Q: The target is the bacterial CRISPR-associated endoribonuclease Cas2: MGWLIVLFDLPTDTKAERHQATKFRNGLLDLGYLMLQYSVYARCAVTLDKKKGFLNDIKKIAPTTGNVQCYFITDIQWEECITITKNKDKGLRQLEFEDKISDQLQFW

The starting nanobody, numbered sequentially, is: QLQLVESGGGLVQAGGSLRLSCTASGSTYNMGWFRQGPGKEREFVAYITRSGDITYYADSVKGRFTISRDNAKNTLYLQMNSLKSEDTAVYYCAANDAGDPPRLVWGKGTRVTVSS

Folding the sequences together gives this model.
Amino acid sequence: MGWLIVLFDLPTDTKAERHQATKFRNGLLDLGYLMLQYSVYARCAVTLDKKKGFLNDIKKIAPTTGNVQCYFITDIQWEECITITKNKDKGLRQLEFEDKISDQLQFW
Amino acid sequence: QLQLVESGGGLVQAGGSLRLSCTASGSTYNMGWFRQGPGKEREFVAYITRSGDITYYADSVKGRFTISRDNAKNTLYLQMNSLKSEDTAVYYCAANDAGDPPRLVWGKGTRVTVSS
């Protein structure tokens, strides 16, 4: 068992490109992915024998431009994830972190 | 900004039950529960899609915990049965908001303590 992590970089310069990006992101959510960070989505409960089916589903919704990468990690690797947050008062990096991803572990 | 408020945490005896709630200030996409036990990293507990059609559970809680949601009330639930001391943690609600792009939002957490 593991997680399928989807990373992407999609153009958003035109209205059509922004619409395609929105449609893809909502498609990932409807397929059971959780948005973790900007352009990073993950789904749990993936087995290696089911991975091809999940990748085919992503292919069906992927836009014609940009790129999409998919990585599989095991549940053990997921649980070993280390989160590093910067909480310095003077950190511009802290502001960018809060704007993009999260306060996710700073609440602890 | 979307805000998430958890409730329902407390002290409970092993083998007991608790129901956690998380009320969102607005519309949400997918939602889930995470927890952080003493001296541990945050871990995934349960997750549910917007429609409610797809649910996931960590192996450690499968068969004991049930995730559900009521979209009319913007509320996420976690029914926790057969509680064990290992379930002692701060429980956090997480949600993707309805933005474009969506963002991951966290609640402040609610403490669950399971005594033997």
């Amino acid at each position: 068992m593991g997680w399928l992590i989807v990373l992407f970089d999609l153009p958003t310069d035109t209205k059509a490109e922004r619409h395609q990006a929105t449609k893809f992101r909502n498609g990932l959510l409807d397929l059971g992915y959780l948005m973790l960070q900007y352009s990073v989505y993950a789904r749990c409960a993936v087995t290696l024998d089911k991975k091809k089916g999940f990748l085919n589903d992503i292919k069906k919704i992927a836009p014609t431009t940009g790129n999409v990468q998919c990585y599989f990690i095991t549940d053990i690797q997921w649980e070993e994830c280390i989160t590093i947050t910067k909480n310095k008062d003077k950190g511009l990096r802290q502001l960018e972190f809060e704007d993009k991803i999260s306060d996710q572990l700073q609440f602890w | 900004q979307l805000q998430l408020v958890e409730s329902g945490g407390g002290l409970v005896q092993a083998g007991g039950s608790l129901r956690l709630s998380c009320t969102a200030s607005g519309s949400t996409y997918n939602m889930g529960w995470f927890r952080q036990g003493p001296g541990k990293e945050r871990e995934f507990v349960a997750y549910i899609t917007r429609s409610g059609d797809i649910t996931y559970y960590a192996d450690s809680v499968k068969g004991r915990f049930t995730i559900s949601r009521d979209n009319a009330k913007n509320t996420l639930y976690l029914q926790m049965n057969s509680l064990k001391s290992e379930d002692t943690a701060v429980y956090y609600c997480a949600a993707n908001d309805a933005g474009d792009p969506p963002r991951l939002v966290w609640g402040k957490g609610t403490r669950v303590t399971v005594s033997s």

A: All structures and binding effects here are computed predictions, not measurements.

Q: The candidate with S51N, I54A and P101G binds about as well as the starting nanobody. True or false?

A: False; it is predicted to bind worse, with no reliable pose. Originally, binder Pro101 rests against target Arg25 and Tyr38, while binder Ser51 and Ile54 make little contact. Losing the rigid proline may matter, but these replacements cannot be separated.

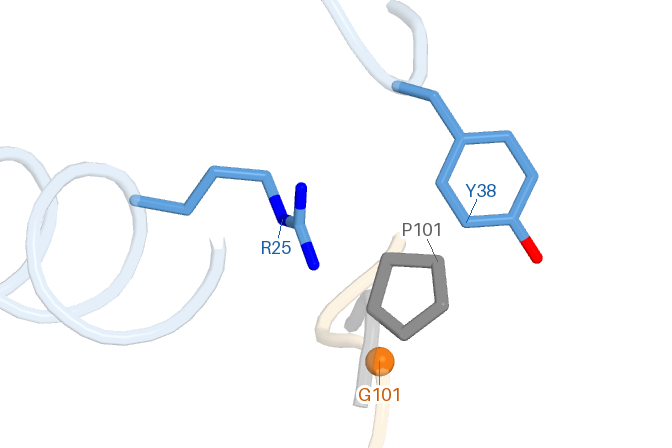
P101G near target Arg25 and Tyr38, with the old side chain gray, the new orange and target residues blue. Dashes in these pictures mark polar contacts in a single prediction; some don't hold up in repeat predictions, and the text doesn't count them.

Q: Is the Y56L candidate a poorer binder than the start?

A: No, it is predicted to bind better, and becomes the current lead. Binder Tyr56 hydrogen-bonds to target Arg43 and contacts Cys44 and Ala45. Leucine keeps only the packing against Arg43 and Cys44, suggesting the bond is dispensable. The pose shifts, bringing binder Ile54 against target Leu31, while binder Tyr47 and Asn96 loosen from target Gly32 and Met35 respectively.

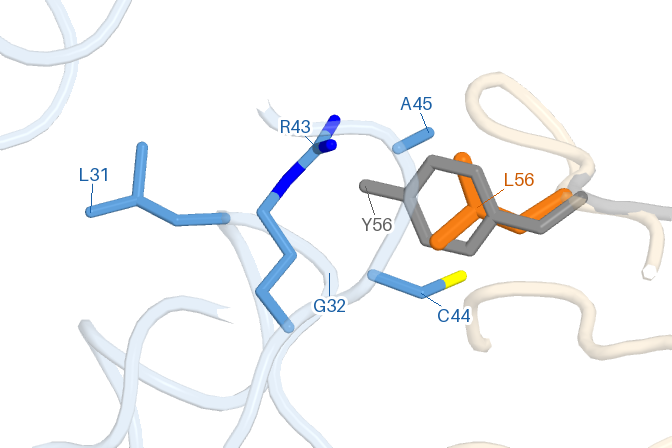
Y56L beside target Arg43, Cys44 and Ala45.

Q: Would adding Y47N, T49S and D100Y disrupt binding?

A: Yes, predicted binding falls sharply, leaving no dependable pose. In the current lead, Tyr47 hydrogen-bonds to target Tyr33's backbone, and binder Asp100 pairs with target Arg25; binder Thr49 makes little contact. Losing the ring at 47 or the charge at 100 could each contribute.

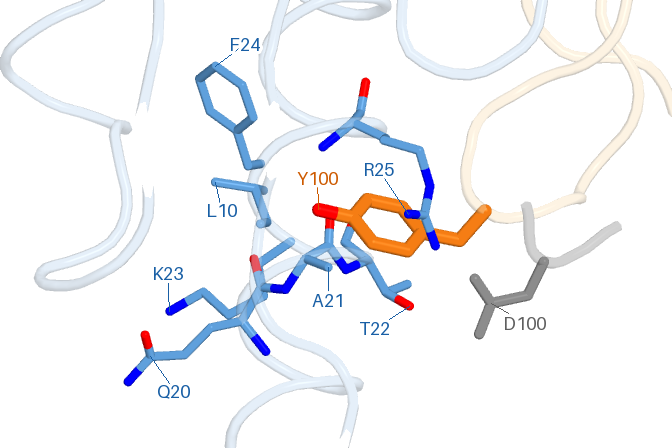
D100Y overlaid on the earlier pose, near target Thr22 and Arg25.

Q: What are Y29L, I54V and R103S likely to do to binding?

A: Likely diminish it greatly; no convincing complex is predicted. Binder Tyr29 lies along a target helix at Asn26, Leu29 and Asp30, making a hydrogen bond to Asp30 that a leucine side chain cannot. Shortening binder Ile54 and Arg103, near target Leu31 and Met35, may also count.

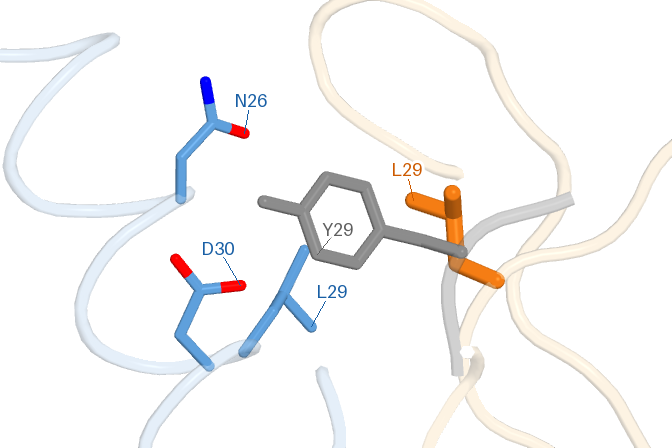
Y29L beside target Asn26, Leu29 and Asp30.

Q: True or false: Y29L, N30Y and T49R together change binding very little.

A: False; predicted binding deteriorates severely, and the pose is uncertain. Beyond losing Tyr29, the binder gives up Asn30, whose small amide hydrogen-bonds to the target backbone at Leu29 and Tyr33. Bulkier residues at binder positions 30 and 49 might crowd that area.

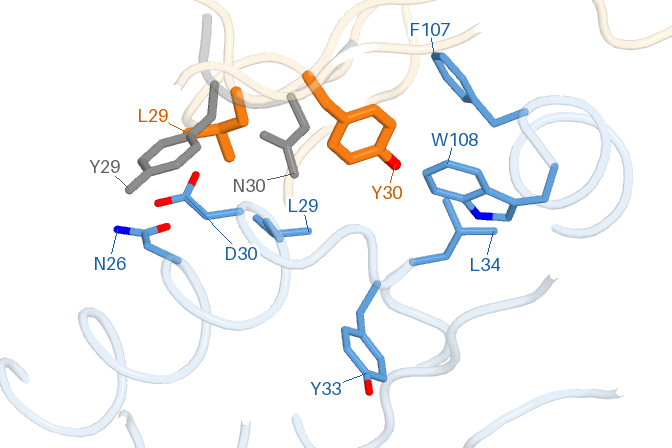
N30Y and Y29L near target Leu29, Asp30 and Tyr33.

Q: The L104Y candidate and the current lead bind about equally. True or false?

A: False; it is predicted to bind far worse, without a trustworthy pose. Binder Leu104 only grazes target Leu34, Met35 and Leu36, so its contacts do not explain the drop.

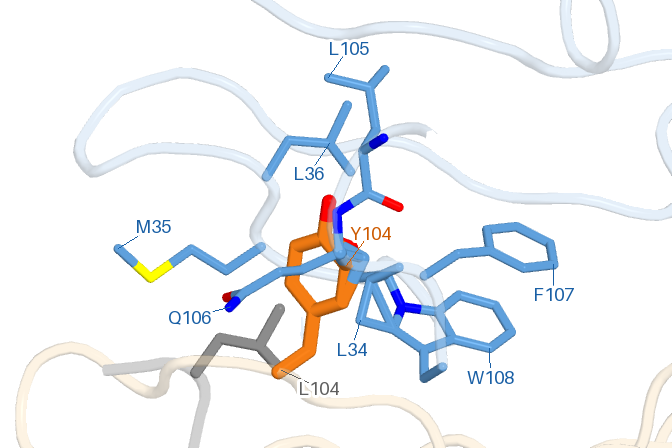
L104Y near target Leu34, Met35 and Leu36.

Q: Is the D100G candidate a poorer binder than the current lead?

A: Yes, far poorer in the prediction, with no settled placement. Binder Asp100 hydrogen-bonds to target Thr22 and forms a salt bridge with Arg25 on the same helix. Glycine removes the carboxylate and adds flexibility, so the aspartate probably anchors this loop.

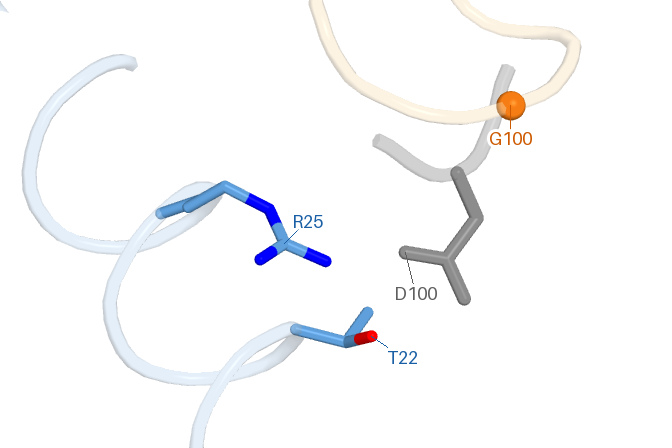
D100G overlaid on the earlier pose, beside target Thr22 and Arg25.

Q: Would R103L disrupt binding?

A: No, predicted binding looks undisturbed. Binder Arg103 only brushes target Met35, whereas leucine meets target Tyr38 and Gln94 in a shifted pose. That packing brings no clear gain, so the current lead keeps arginine.

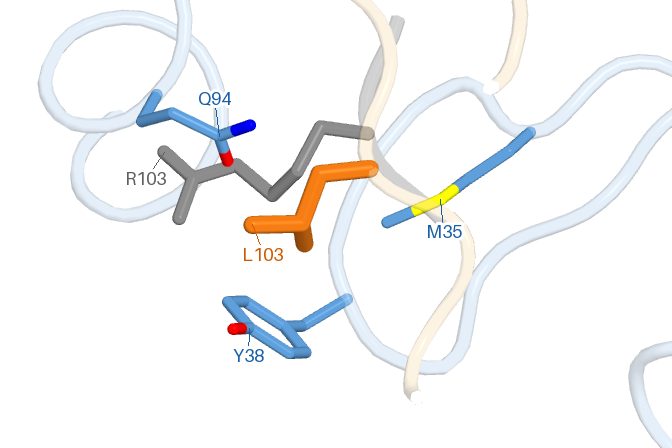
R103L with target Met35, Tyr38 and Gln94.

Q: What are Y29N, P101W and R103M likely to do?

A: They are expected to weaken binding greatly, and yield no reliable pose. Asparagine may be too short to replace binder Tyr29 along the target helix, and tryptophan too bulky for binder Pro101's place against target Arg25 and Tyr38. No single replacement can be blamed.

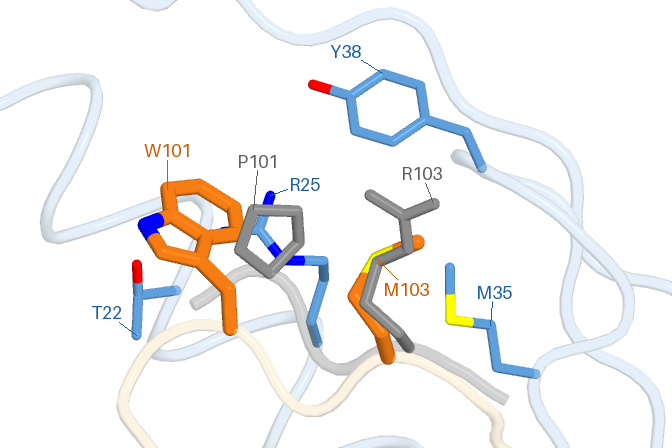
P101W and R103M overlaid on the earlier pose, near target Arg25, Met35 and Tyr38.

Q: True or false: I54Y changes binding very little.

A: False; computed binding deteriorates sharply, with the placement unresolved. Binder Ile54 makes a hydrophobic contact with target Leu31, where a large aromatic ring may not fit.

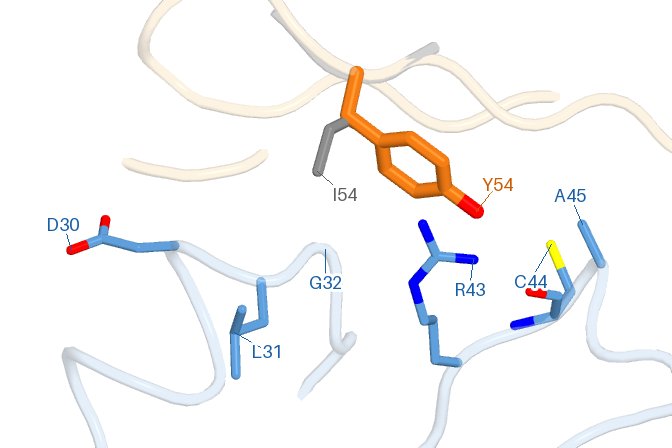
I54Y overlaid on the earlier pose, beside target Leu31.

Q: The Y29I candidate binds about as well as the current lead. True or false?

A: False; it is predicted to bind far worse, with no credible pose. Isoleucine lacks binder Tyr29's reach and its hydrogen bond to target Asp30. This polar stretch of helix seems to prefer a long, hydrogen-bonding partner.

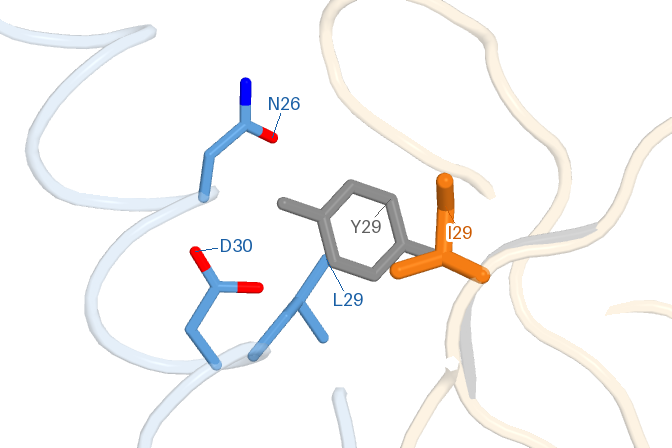
Y29I overlaid on the earlier pose, near target Asn26, Leu29 and Asp30.

Q: Is the L104I candidate a poorer binder?

A: Yes, it is predicted to be poorer. Leucine's light contact with target Leu34, Met35 and Leu36 gives way to isoleucine against target Trp108. Binder Tyr47 also moves its packing from target Tyr33 to Gly32, so the different branching may encourage a less favorable pose.

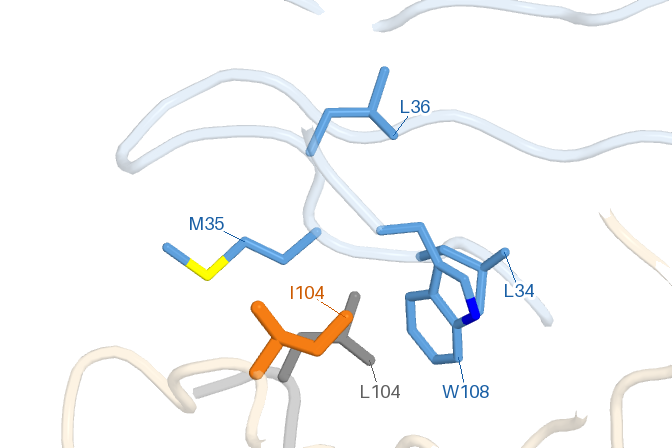
L104I with target Leu34, Met35, Leu36 and Trp108.

Q: Would Y29R, Y47W and L104Y disrupt binding?

A: No, they greatly enhance predicted binding, and join Y56L in the current lead. Binder Arg29 hydrogen-bonds to target Asn26 instead of Asp30. Binder Trp47 keeps the packing against target Leu34 but loses the bond to Tyr33. Binder Tyr104, where leucine made little contact, lies against target Met35 and hydrogen-bonds to its backbone.

As the pose shifts, binder Leu56 gains target Gly32 and binder Pro102 gains target Met35. The salt bridge from binder Arg50 to target Asp30 disappears, along with some packing by binder Asn30 and Pro101. Since L104Y alone fares badly, the replacements probably depend on one another.

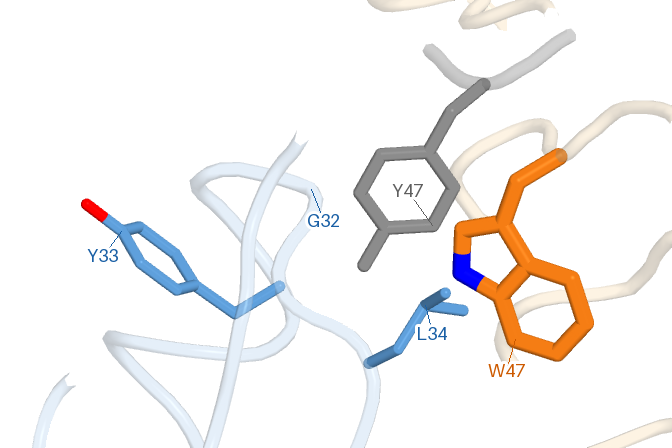
Y47W beside target Gly32, Tyr33 and Leu34.

Q: What are N30D, W47F and Y104H likely to do?

A: Likely diminish binding severely; the prediction finds no dependable pose. Binder Asn30 bonds to target Leu29's backbone, and aspartate lacks its donor group. The smaller rings may also cover target Leu34 and Met35 less well, though these effects are entangled.

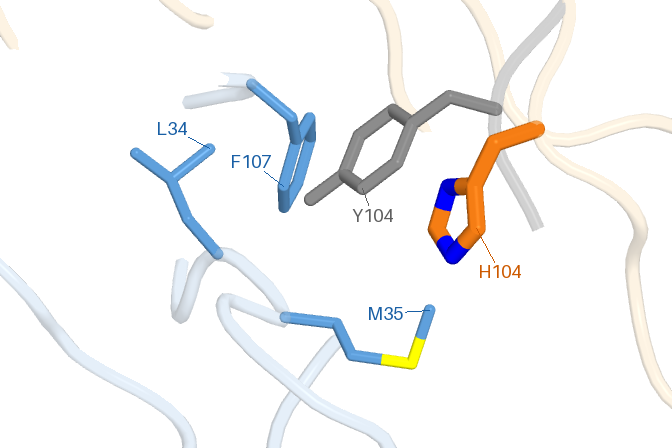
Y104H overlaid on the earlier pose, near target Leu34 and Met35.

Q: True or false: Y104W changes binding very little.

A: False; predicted binding deteriorates. Like tyrosine, tryptophan contacts target Met35 and bonds to its backbone, and the shifted pose even restores packing by binder Asn30 and Pro101. The contacts do not explain this loss.

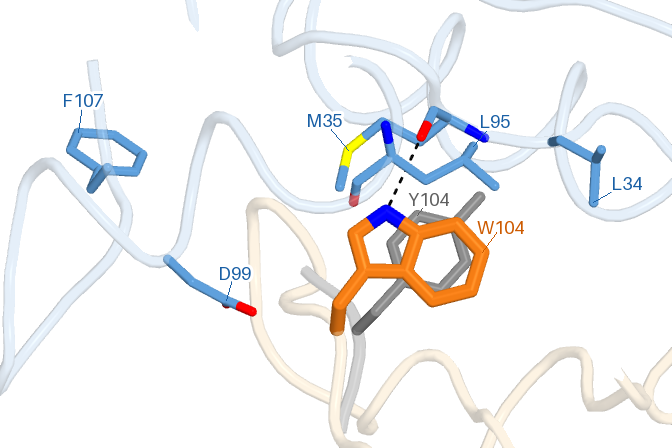
Y104W near target Leu34, Met35 and Phe107.

Q: The candidate with T49V, I54R and L56P binds about as well as the current lead. True or false?

A: False; it is predicted to bind worse, in a shifted pose. Binder Arg54 still contacts target Leu31 but sits near target Arg43, which may repel it. Binder Pro56 keeps target Arg43 while losing Gly32 and Cys44. Binder position 49 stays peripheral.

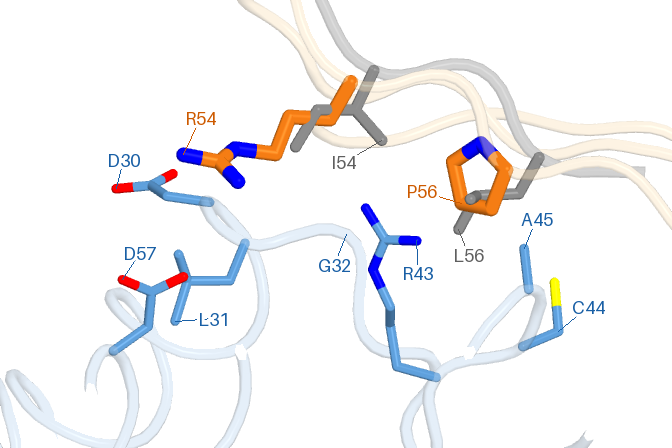
I54R and L56P near target Leu31, Arg43 and Cys44.

Q: Is the N96P candidate a poorer binder?

A: Yes, much poorer by prediction, with no clear pose. Binder Asn96 only skims target Leu29, so lost contact explains little. Proline might distort the base of the binder loop carrying Asp100 and Tyr104.

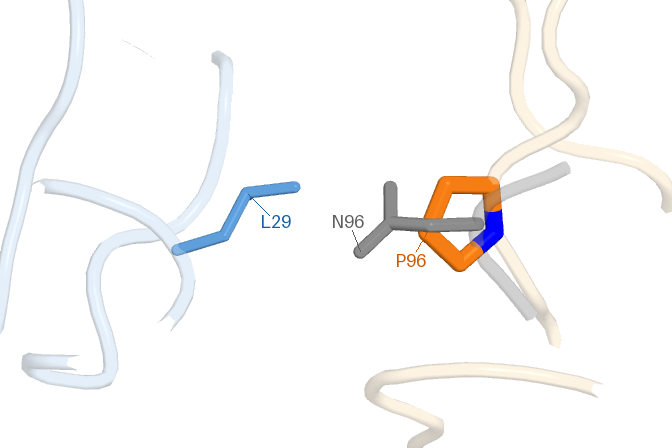
N96P overlaid on the earlier pose, near target Leu29.

Q: Which design is best overall?

A: The one carrying Y29R, Y47W, Y56L and L104Y. It is predicted to bind far better than the start, with moderate confidence in its interface: QLQLVESGGGLVQAGGSLRLSCTASGSTRNMGWFRQGPGKEREFVAWITRSGDITLYADSVKGRFTISRDNAKNTLYLQMNSLKSEDTAVYYCAANDAGDPPRYVWGKGTRVTVSS

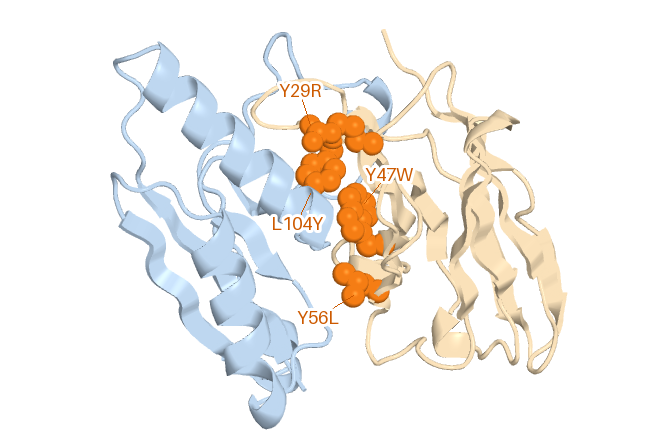
The final complex, with the target pale blue, the binder pale orange and side chains differing from the start as orange spheres.

Q: What does this target want from a binder?

A: Along the target helix from Thr22 to Asp30, the predictions favor polar binder residues: aspartate at 100, a long hydrogen-bonding side chain at 29 and, less certainly, asparagine at 30. Against the target strand at Leu34 and Met35, they favor aromatic binder Trp47 and Tyr104, provided these come as a set with Arg29. Near target Leu31, Arg43 and Cys44, they favor medium aliphatic side chains, binder Ile54 and Leu56. Binder Phe44, Pro101 and Pro102 supply further packing.

In the binder, the predictions argue against removing the acid at 100, aliphatic residues at 29, tyrosine or perhaps positive charge at 54, proline at 96, and isoleucine or tryptophan at 104.